Engineer: The target is a DUF6877 family protein from Lacticaseibacillus, or possibly one domain of it. The site is mostly helical, with a few loop residues, and the binder is a nanobody.

Target sequence: MSEDAKRVEEYADRLTKVANKIPIEMLEDIQKRMGDWALSGQSMGAPYIGNLVKNAERMADMAEAEK

Starting binder sequence: QVQLQESGGGLVQAGGSLRLSCAASRSISSFLFTNWYRQPPGMQRELVATILRSGNTKYADSVKGRFTISRDRARNTVYLQMNSLKPEDTGVYYCNALAADSDTGRLYSYWGQGTQVTVSS

The predicted pose of the binder on its target:
């Protein structure tokens, strides 16, 4: 399994854990950005992709804090 | 390399139901996301439902409580059950998947050809 394949599996797992706590619009945006990034030939390990997942986790944390 | 084929569209009166199917040419277990989009006449394509590889589902507010996305991994098929249909639901419905190559981690986005749904008042 390549480094990129390991990163994709990590990101999929992390997104699964927060999916119920974020808006569908955010989930759509993440899918589109991941696809565009990969299509351009850029690394899935780049900080940009990691930041997309971190932002989803922050949004989920904010939603929990507001309960 | 993955082919998606939608079926189940048609003409239905308001209040009616339809079930759309999206058959994949290979295992849907590799799909990170599988989506249903719709494109109303003269409008942009919009996401209506998504199912993650985990089975988690999300819906647009306009269809919550009326539409259900599901899958049958044995048949490599994703479904959209559409109940309480409204004229505003009229459009071409597209299946879309974001799949990962398990060896390289490359991502690919695949689209079906679409199936027409027409809801008459």
């Amino acid at each position: 399994m390549s480094e990129d394949a390991k990163r994709v599996e990590e990101y999929a797992d992390r997104l699964t854990k927060v999916a119920n706590k974020i808006p569908i619009e955010m989930l759509e945006d993440i899918q589109k950005r991941m696809g565009d990034w990969a299509l351009s030939g850029q690394s899935m390990g780049a900080p940009y992709i990691g930041n997309l997942v971190k932002n989803a986790e922050r949004m989920a944390d904010m939603a929990e804090a507001e309960k | 390399q993955v082919q998606l084929q939608e079926s189940g569209g048609g003409l239905v009166q308001a209040g009616g139901s339809l079930r759309l199917s999206c058959a994949a040419s290979r295992s849907i277990s590799s799909f990170l996301f599988t989506n249903w989009y719709r494109q109303p006449p003269g409008m942009q394509r919009e996401l209506v439902a998504t199912i993650l590889r985990s089975g988690n589902t999300k819906y647009a507010d306009s269809v919550k409580g009326r539409f259900t996305i599901s899958r049958d991994r044995a048949r490599n098929t994703v479904y959209l059950q559409m109940n309480s249909l409204k004229p505003e639901d009229t459009g071409v419905y597209y299946c879309n998947a974001l799949a990962a190559d398990s060896d390289t981690g490359r991502l690919y986005s695949y689209w079906g050809q679409g199936t027409q749904v027409t809801v008459s008042s």

How do they meet?

Analyst: All the structures and outcomes here are computed predictions, and none is a measurement. Numbering runs sequentially along each chain, without an antibody scheme. The binder's CDR1 touches target V8 and Q31, and its framework covers target I24 and E28. CDR2 reaches target residues from E9 to L27, while CDR3 hydrogen bonds to target S2 and lies against target V8, Q31, M34, A38 and M44.

Engineer: Each trial is compared with the template, the best design so far. What does S to V at position 109 do?

Analyst: It is predicted to be beneficial. This CDR3 serine has no stable contact, whereas valine rests on target G35. Glycine leaves a helix surface exposed, which a small nonpolar group may cover well. Binder L98 also shifts from target Q31 to M34. V109 enters the template.

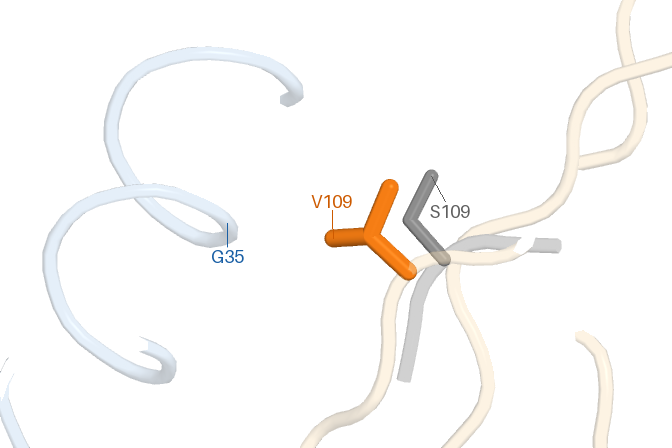
S to V at position 109, with the old side chain in gray, the new one in orange and target G35 in blue. Dashes in these pictures mark polar contacts in a single prediction; only those that persist from model to model count as bonds in the text.

Engineer: And S to N at position 54 with D to S at position 103?

Analyst: The predicted effect is negative, so the template stays. In CDR2, N54 touches target T16 as serine does, but binder N56 loses its hydrogen bond there. In CDR3, S103 gives up the backbone hydrogen bonds to target S2. Either substitution could be responsible.

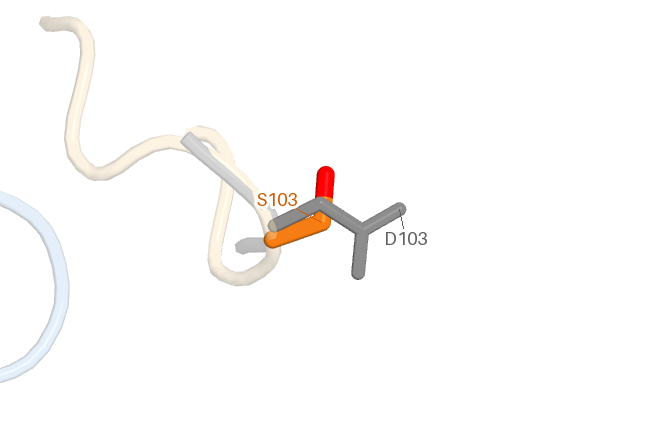
D to S at binder position 103.

Engineer: What about L to F at position 98?

Analyst: That is predicted to destabilize the complex and is dropped. This CDR3 residue trades target M34 for Q31, while binder V109 leaves target G35 and binder D103 loses a bond to target S2. The larger ring may unsettle the loop.

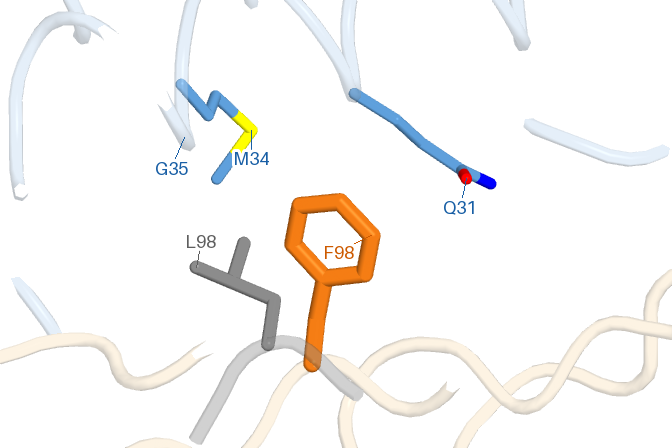
L to F at position 98, with target Q31, M34 and G35.

Engineer: How about L to Y at position 52 and G to D at position 105?

Analyst: The pair is predicted to be strongly deleterious, and no reliable binding arrangement emerges. In the template, L52 in CDR2 grazes target T16 and A19, and G105 in CDR3 lies near target D4, A5 and V8. Crowding or repulsion from target D4 is plausible but unconfirmed.

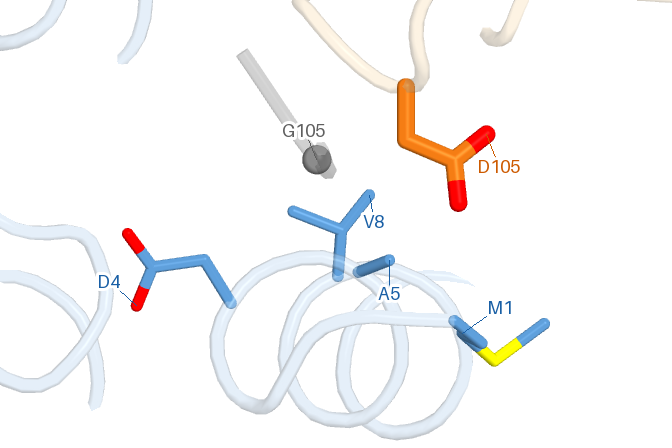
G to D at position 105, laid onto the template's pose, with target M1, D4, A5 and V8.

Engineer: And L to F at position 52 with V to P at position 109?

Analyst: Their predicted effect is negative. F52 lies against target T16, A19 and L27, and P109 reaches target L39 as well as G35. However, binder S54 loses its contact with target T16, and binder N56 its hydrogen bond. The added packing may come at the expense of the neighbors' fit. Neither is kept.

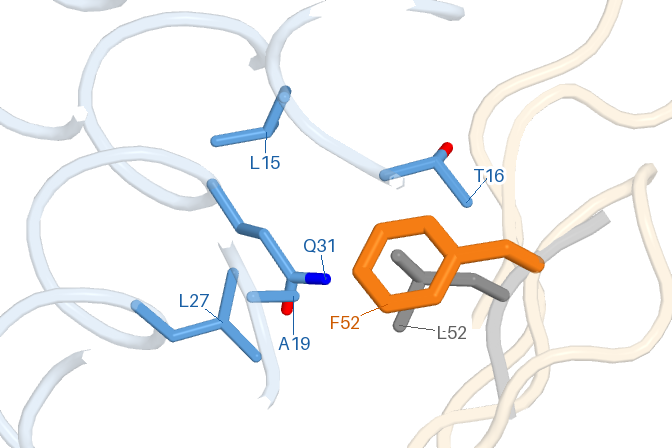
L to F at position 52, with target L15, T16, A19, L27 and Q31.

Engineer: What happens with K to V at position 58, L to F at position 98 and S to T at position 102?

Analyst: Together they are predicted to stabilize the complex, and all join the template. In CDR2, K58 hydrogen bonds to the backbone of target A19 and I22. Valine instead nestles against target A19 and N20, keeping I24 and L27, and may suit this largely nonpolar patch better. F98 again moves to target Q31, and T102 in CDR3, like serine, only skims target M1 and A5. Since F98 alone is unfavorable, context seems to matter, but no single substitution can take the credit.

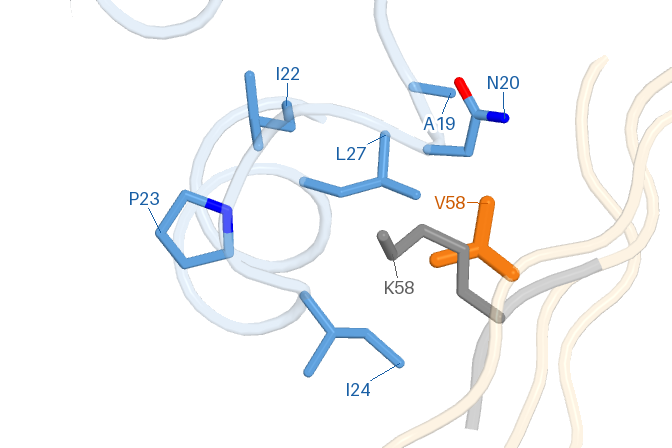
K to V at position 58, with target A19, N20, I22, I24 and L27.

Engineer: What of L to F at position 32 and T to I at position 104?

Analyst: They are predicted to be deleterious and are discarded. F32 in CDR1 adds target A12 to its contact with target V8. In CDR3, positions 103 and 104 lose their hydrogen bonds to target S2, while G105 gains one to target M44, suggesting a shifted loop.

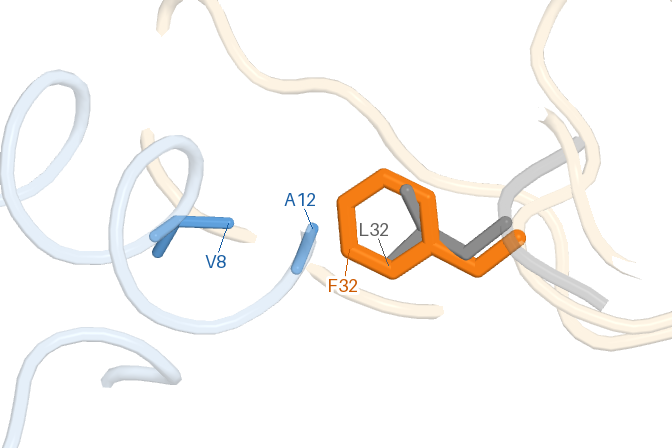
L to F at position 32, with target V8 and A12.

Engineer: And R to K at position 53, S to N at position 54 and D to S at position 103?

Analyst: The set is predicted to be neutral, leaving the template unchanged. K53 in CDR2 lacks arginine's salt bridge to target E9, N54 stays on target T16, and S103 loses the bonds to target S2. The latter two substitutions are unfavorable as a pair on an earlier template, so lysine may be compensating.

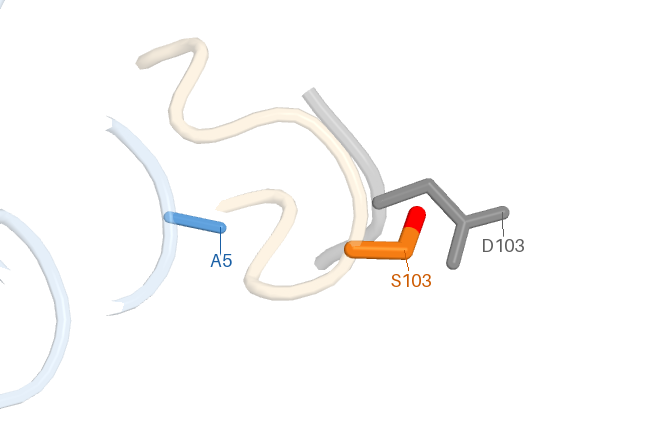
D to S at position 103, with target A5.

Engineer: How do F to W at position 33 and R to V at position 53 fare?

Analyst: They are predicted to destabilize the complex greatly. F33 in CDR1 spans target L15, Q31 and M34, but tryptophan retains only M34, perhaps because it is too bulky to sit the same way. V53 loses the bridge to target E9, and CDR3 loses its bonds to target S2.

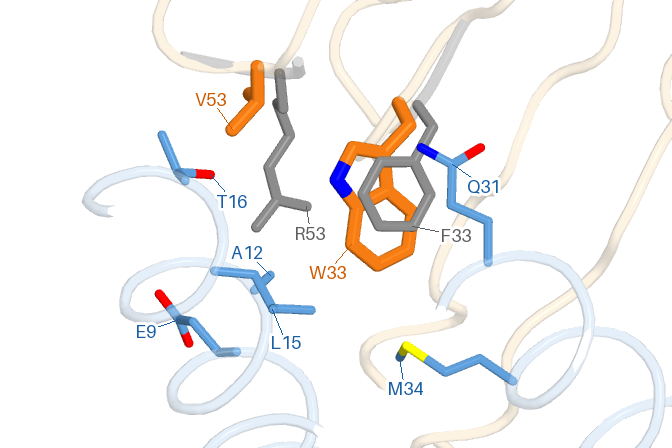
F to W at position 33 and R to V at position 53, with target E9, L15, Q31 and M34.

Engineer: What about F to L at position 33, N to Q at position 35 and V to M at position 58?

Analyst: The predicted effect is strongly negative, with no dependable placement of the binder. In the template, both F33 and N35 of CDR1 engage target Q31, the latter by a hydrogen bond, and V58 covers the patch around target I24. Reshaping all three may spoil the fit.

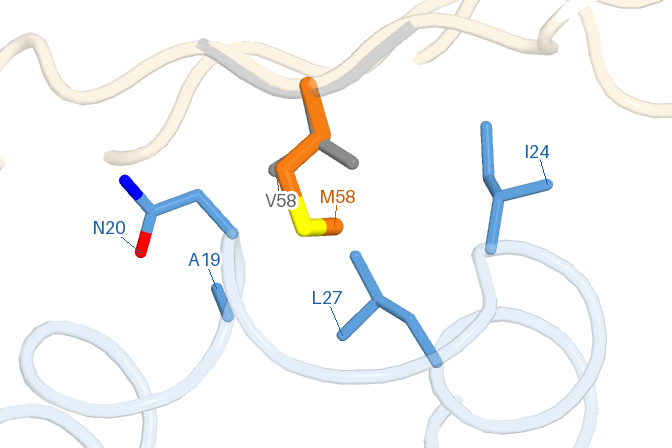
V to M at position 58, laid onto the template's pose, with target A19, N20, I24 and L27.

Engineer: And L to A at position 32, F to S at position 33 and R to Y at position 53?

Analyst: This is predicted to be highly deleterious, and the binder's position becomes uncertain. Alanine and serine remove nonpolar bulk that covers target V8, L15 and M34, a plausible cost, while tyrosine cannot form a salt bridge to target E9.

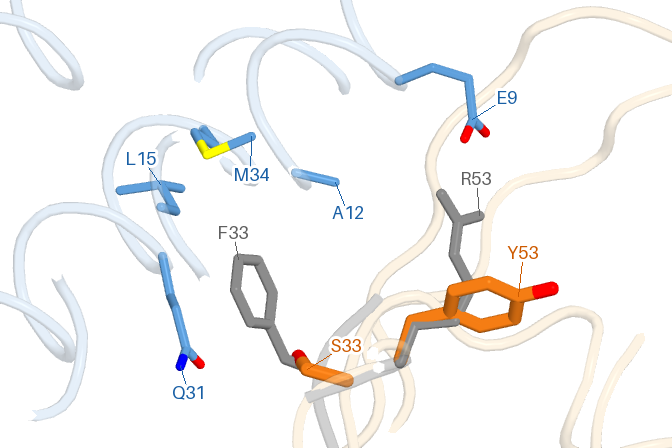
F to S at position 33 and R to Y at position 53, laid onto the template's pose, with target E9, L15, Q31 and M34.

Engineer: What comes of F to T at position 33, L to S at position 52 and G to L at position 105?

Analyst: They are predicted to destabilize the complex severely, leaving no trustworthy structure. Small polar groups replace the ring on target L15, Q31 and M34 and the leucine now resting on target T16 and A19. L105 might also crowd the target near A5, but the causes cannot be separated.

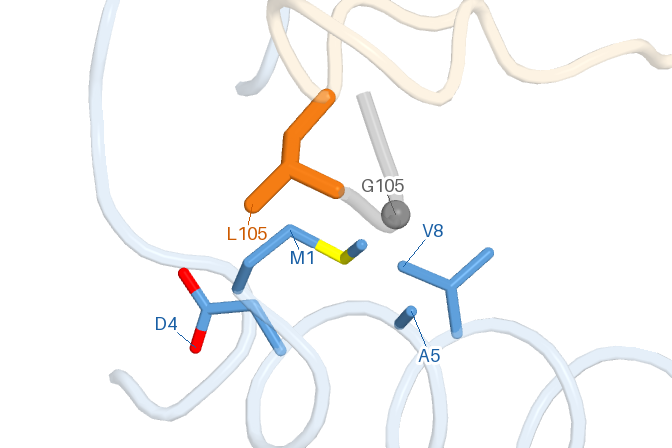
G to L at position 105, with target M1, D4, A5 and V8.

Engineer: And S to D at position 54?

Analyst: It is predicted to be neutral, so serine stays. Aspartate keeps the contact with target T16. Binder N56 loses its hydrogen bond there and binder L32 gains target A12, changes that may cancel.

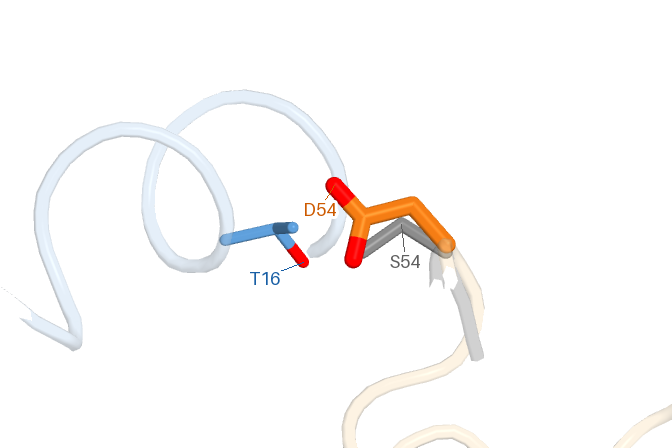
S to D at position 54, with target T16.

Engineer: How about R to L at position 53, S to H at position 54 and V to Y at position 109?

Analyst: Their predicted effect is strongly negative. L53 loses the bridge to target E9, H54 leaves target T16, and binder D103 loses its bonds to target S2. Y109 covers target G35 and L39, where valine now only brushes G35, but that apparently cannot compensate.

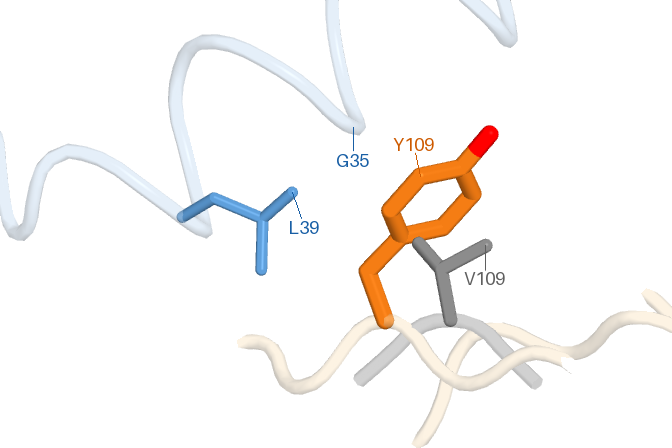
V to Y at position 109, with target G35 and L39.

Engineer: What does R to K at position 53 do alone?

Analyst: It is predicted to be beneficial, and K53 joins the template. The salt bridge to target E9 disappears and nothing steady replaces it, so the contacts do not explain the gain. Lysine does preserve the positive charge.

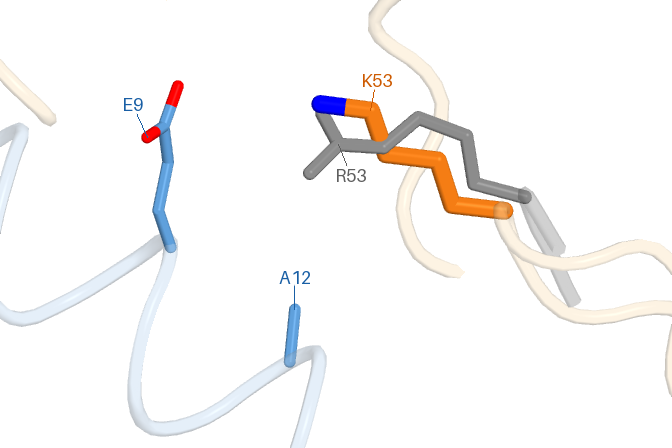
R to K at position 53, with target E9 and A12.

Engineer: And D to S at position 103 alone?

Analyst: That is predicted to be strongly deleterious, so aspartate stays. Serine loses the hydrogen bonds to target S2. Because these come from the binder's backbone, the aspartate side chain may act indirectly, perhaps by shaping CDR3.

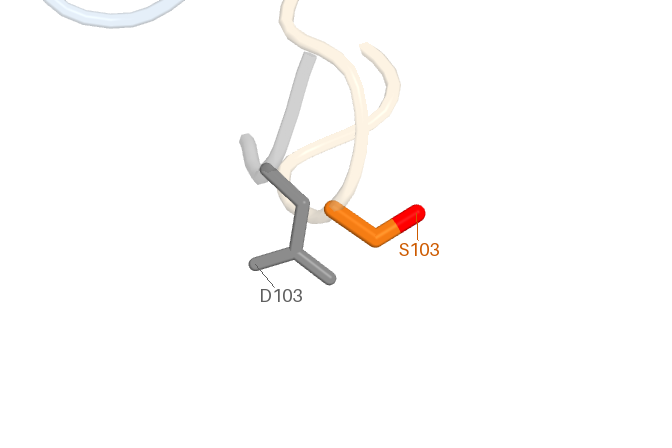
D to S at binder position 103.

Engineer: What about S to N at position 54 with A to L at position 100?

Analyst: The pair is predicted to stabilize the complex, and both are carried forward. N54 hydrogen bonds to the backbone of target T16, a residue that serine also bonds to in the template. In CDR3, alanine scarcely reaches target V8, whereas leucine meets both V8 and M44, plausibly filling a nonpolar gap. Neither effect is isolated. Binder D103 loses its bonds to target S2 here too, so those bonds alone cannot explain aspartate's value.

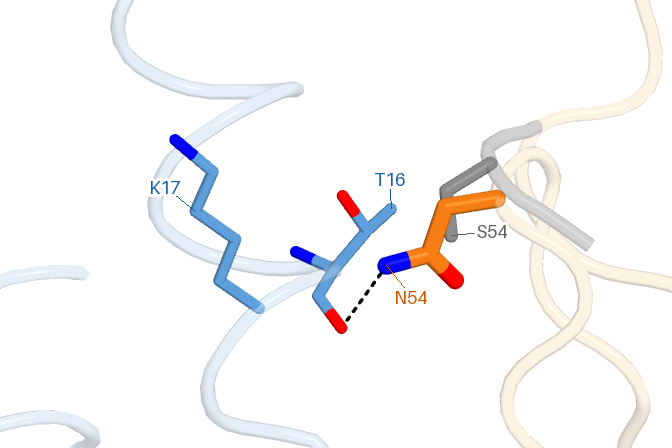
S to N at position 54, with target T16 and K17.

Engineer: And F to V at position 33?

Analyst: The predicted effect is negative, and F33 remains. Valine keeps target Q31 but loses L15 and M34, probably for lack of reach. Binder N54 and N56 also lose their hydrogen bonds to target T16, suggesting that the ring helps seat CDR2.

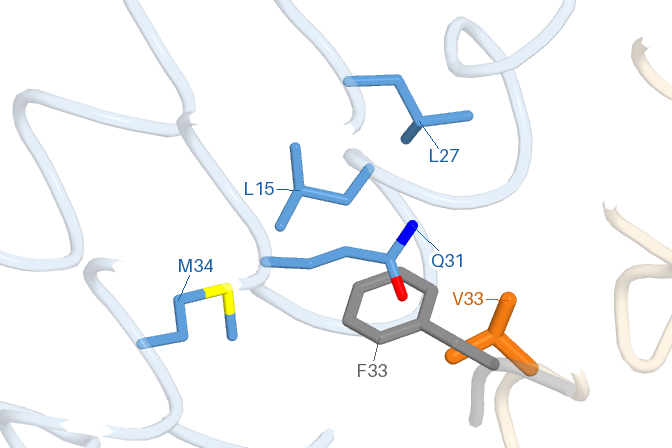
F to V at position 33, with target L15, L27, Q31 and M34.

Engineer: What about L to R at position 52?

Analyst: It is predicted to destabilize the complex greatly, with no credible bound arrangement. Leucine, which is retained, lies against target T16 and A19, where a long, charged side chain is probably hard to bury.

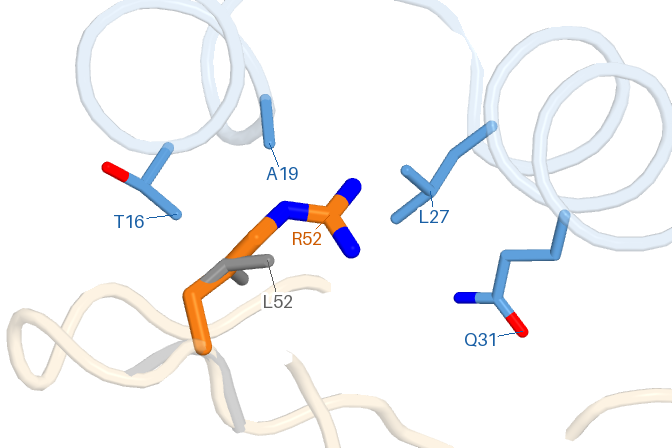
L to R at position 52, laid onto the template's pose, with target T16, A19, L27 and Q31.

Engineer: Which design is best overall?

Analyst: The template carrying K53, N54, V58, F98, L100, T102 and V109. Together these substitutions are predicted to be strongly beneficial relative to the start, and the interface is modelled with confidence.

Its sequence: QVQLQESGGGLVQAGGSLRLSCAASRSISSFLFTNWYRQPPGMQRELVATILKNGNTVYADSVKGRFTISRDRARNTVYLQMNSLKPEDTGVYYCNAFALDTDTGRLYVYWGQGTQVTVSS

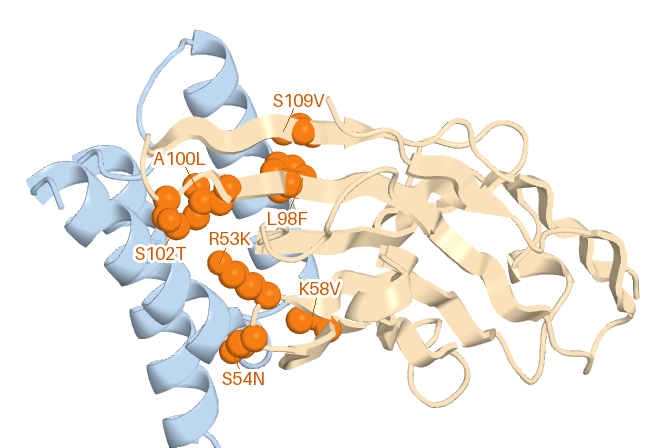
The final complex, with the target in pale blue, the binder in pale orange and side chains that differ from the start as orange spheres.

Engineer: So what does this target want from a binder?

Analyst: The predictions favor well-sized nonpolar side chains on its helices: F33 against target L15, Q31 and M34, L52 against target T16 and A19, and V58 against target I24 and L27. In CDR3, L100 and L107 cover the region around target M44, while F98 and T102 have support only in combination. Polar anchors complete the interface, with N35 bonding to target Q31, and N54 and N56 to the backbone of target T16. Single substitutions favor lysine over arginine at 53, aspartate over serine at 103 and valine over serine at 109, though none keeps a steady contact in the final complex.

The predictions disfavor shrinking F33 to valine or putting arginine at 52. Less certainly, because the evidence comes from combinations, they disfavor other replacements at those positions, uncharged residues at 53 and larger residues in place of G105. Extra contacts alone do not ensure better predicted binding, especially when neighboring residues lose theirs.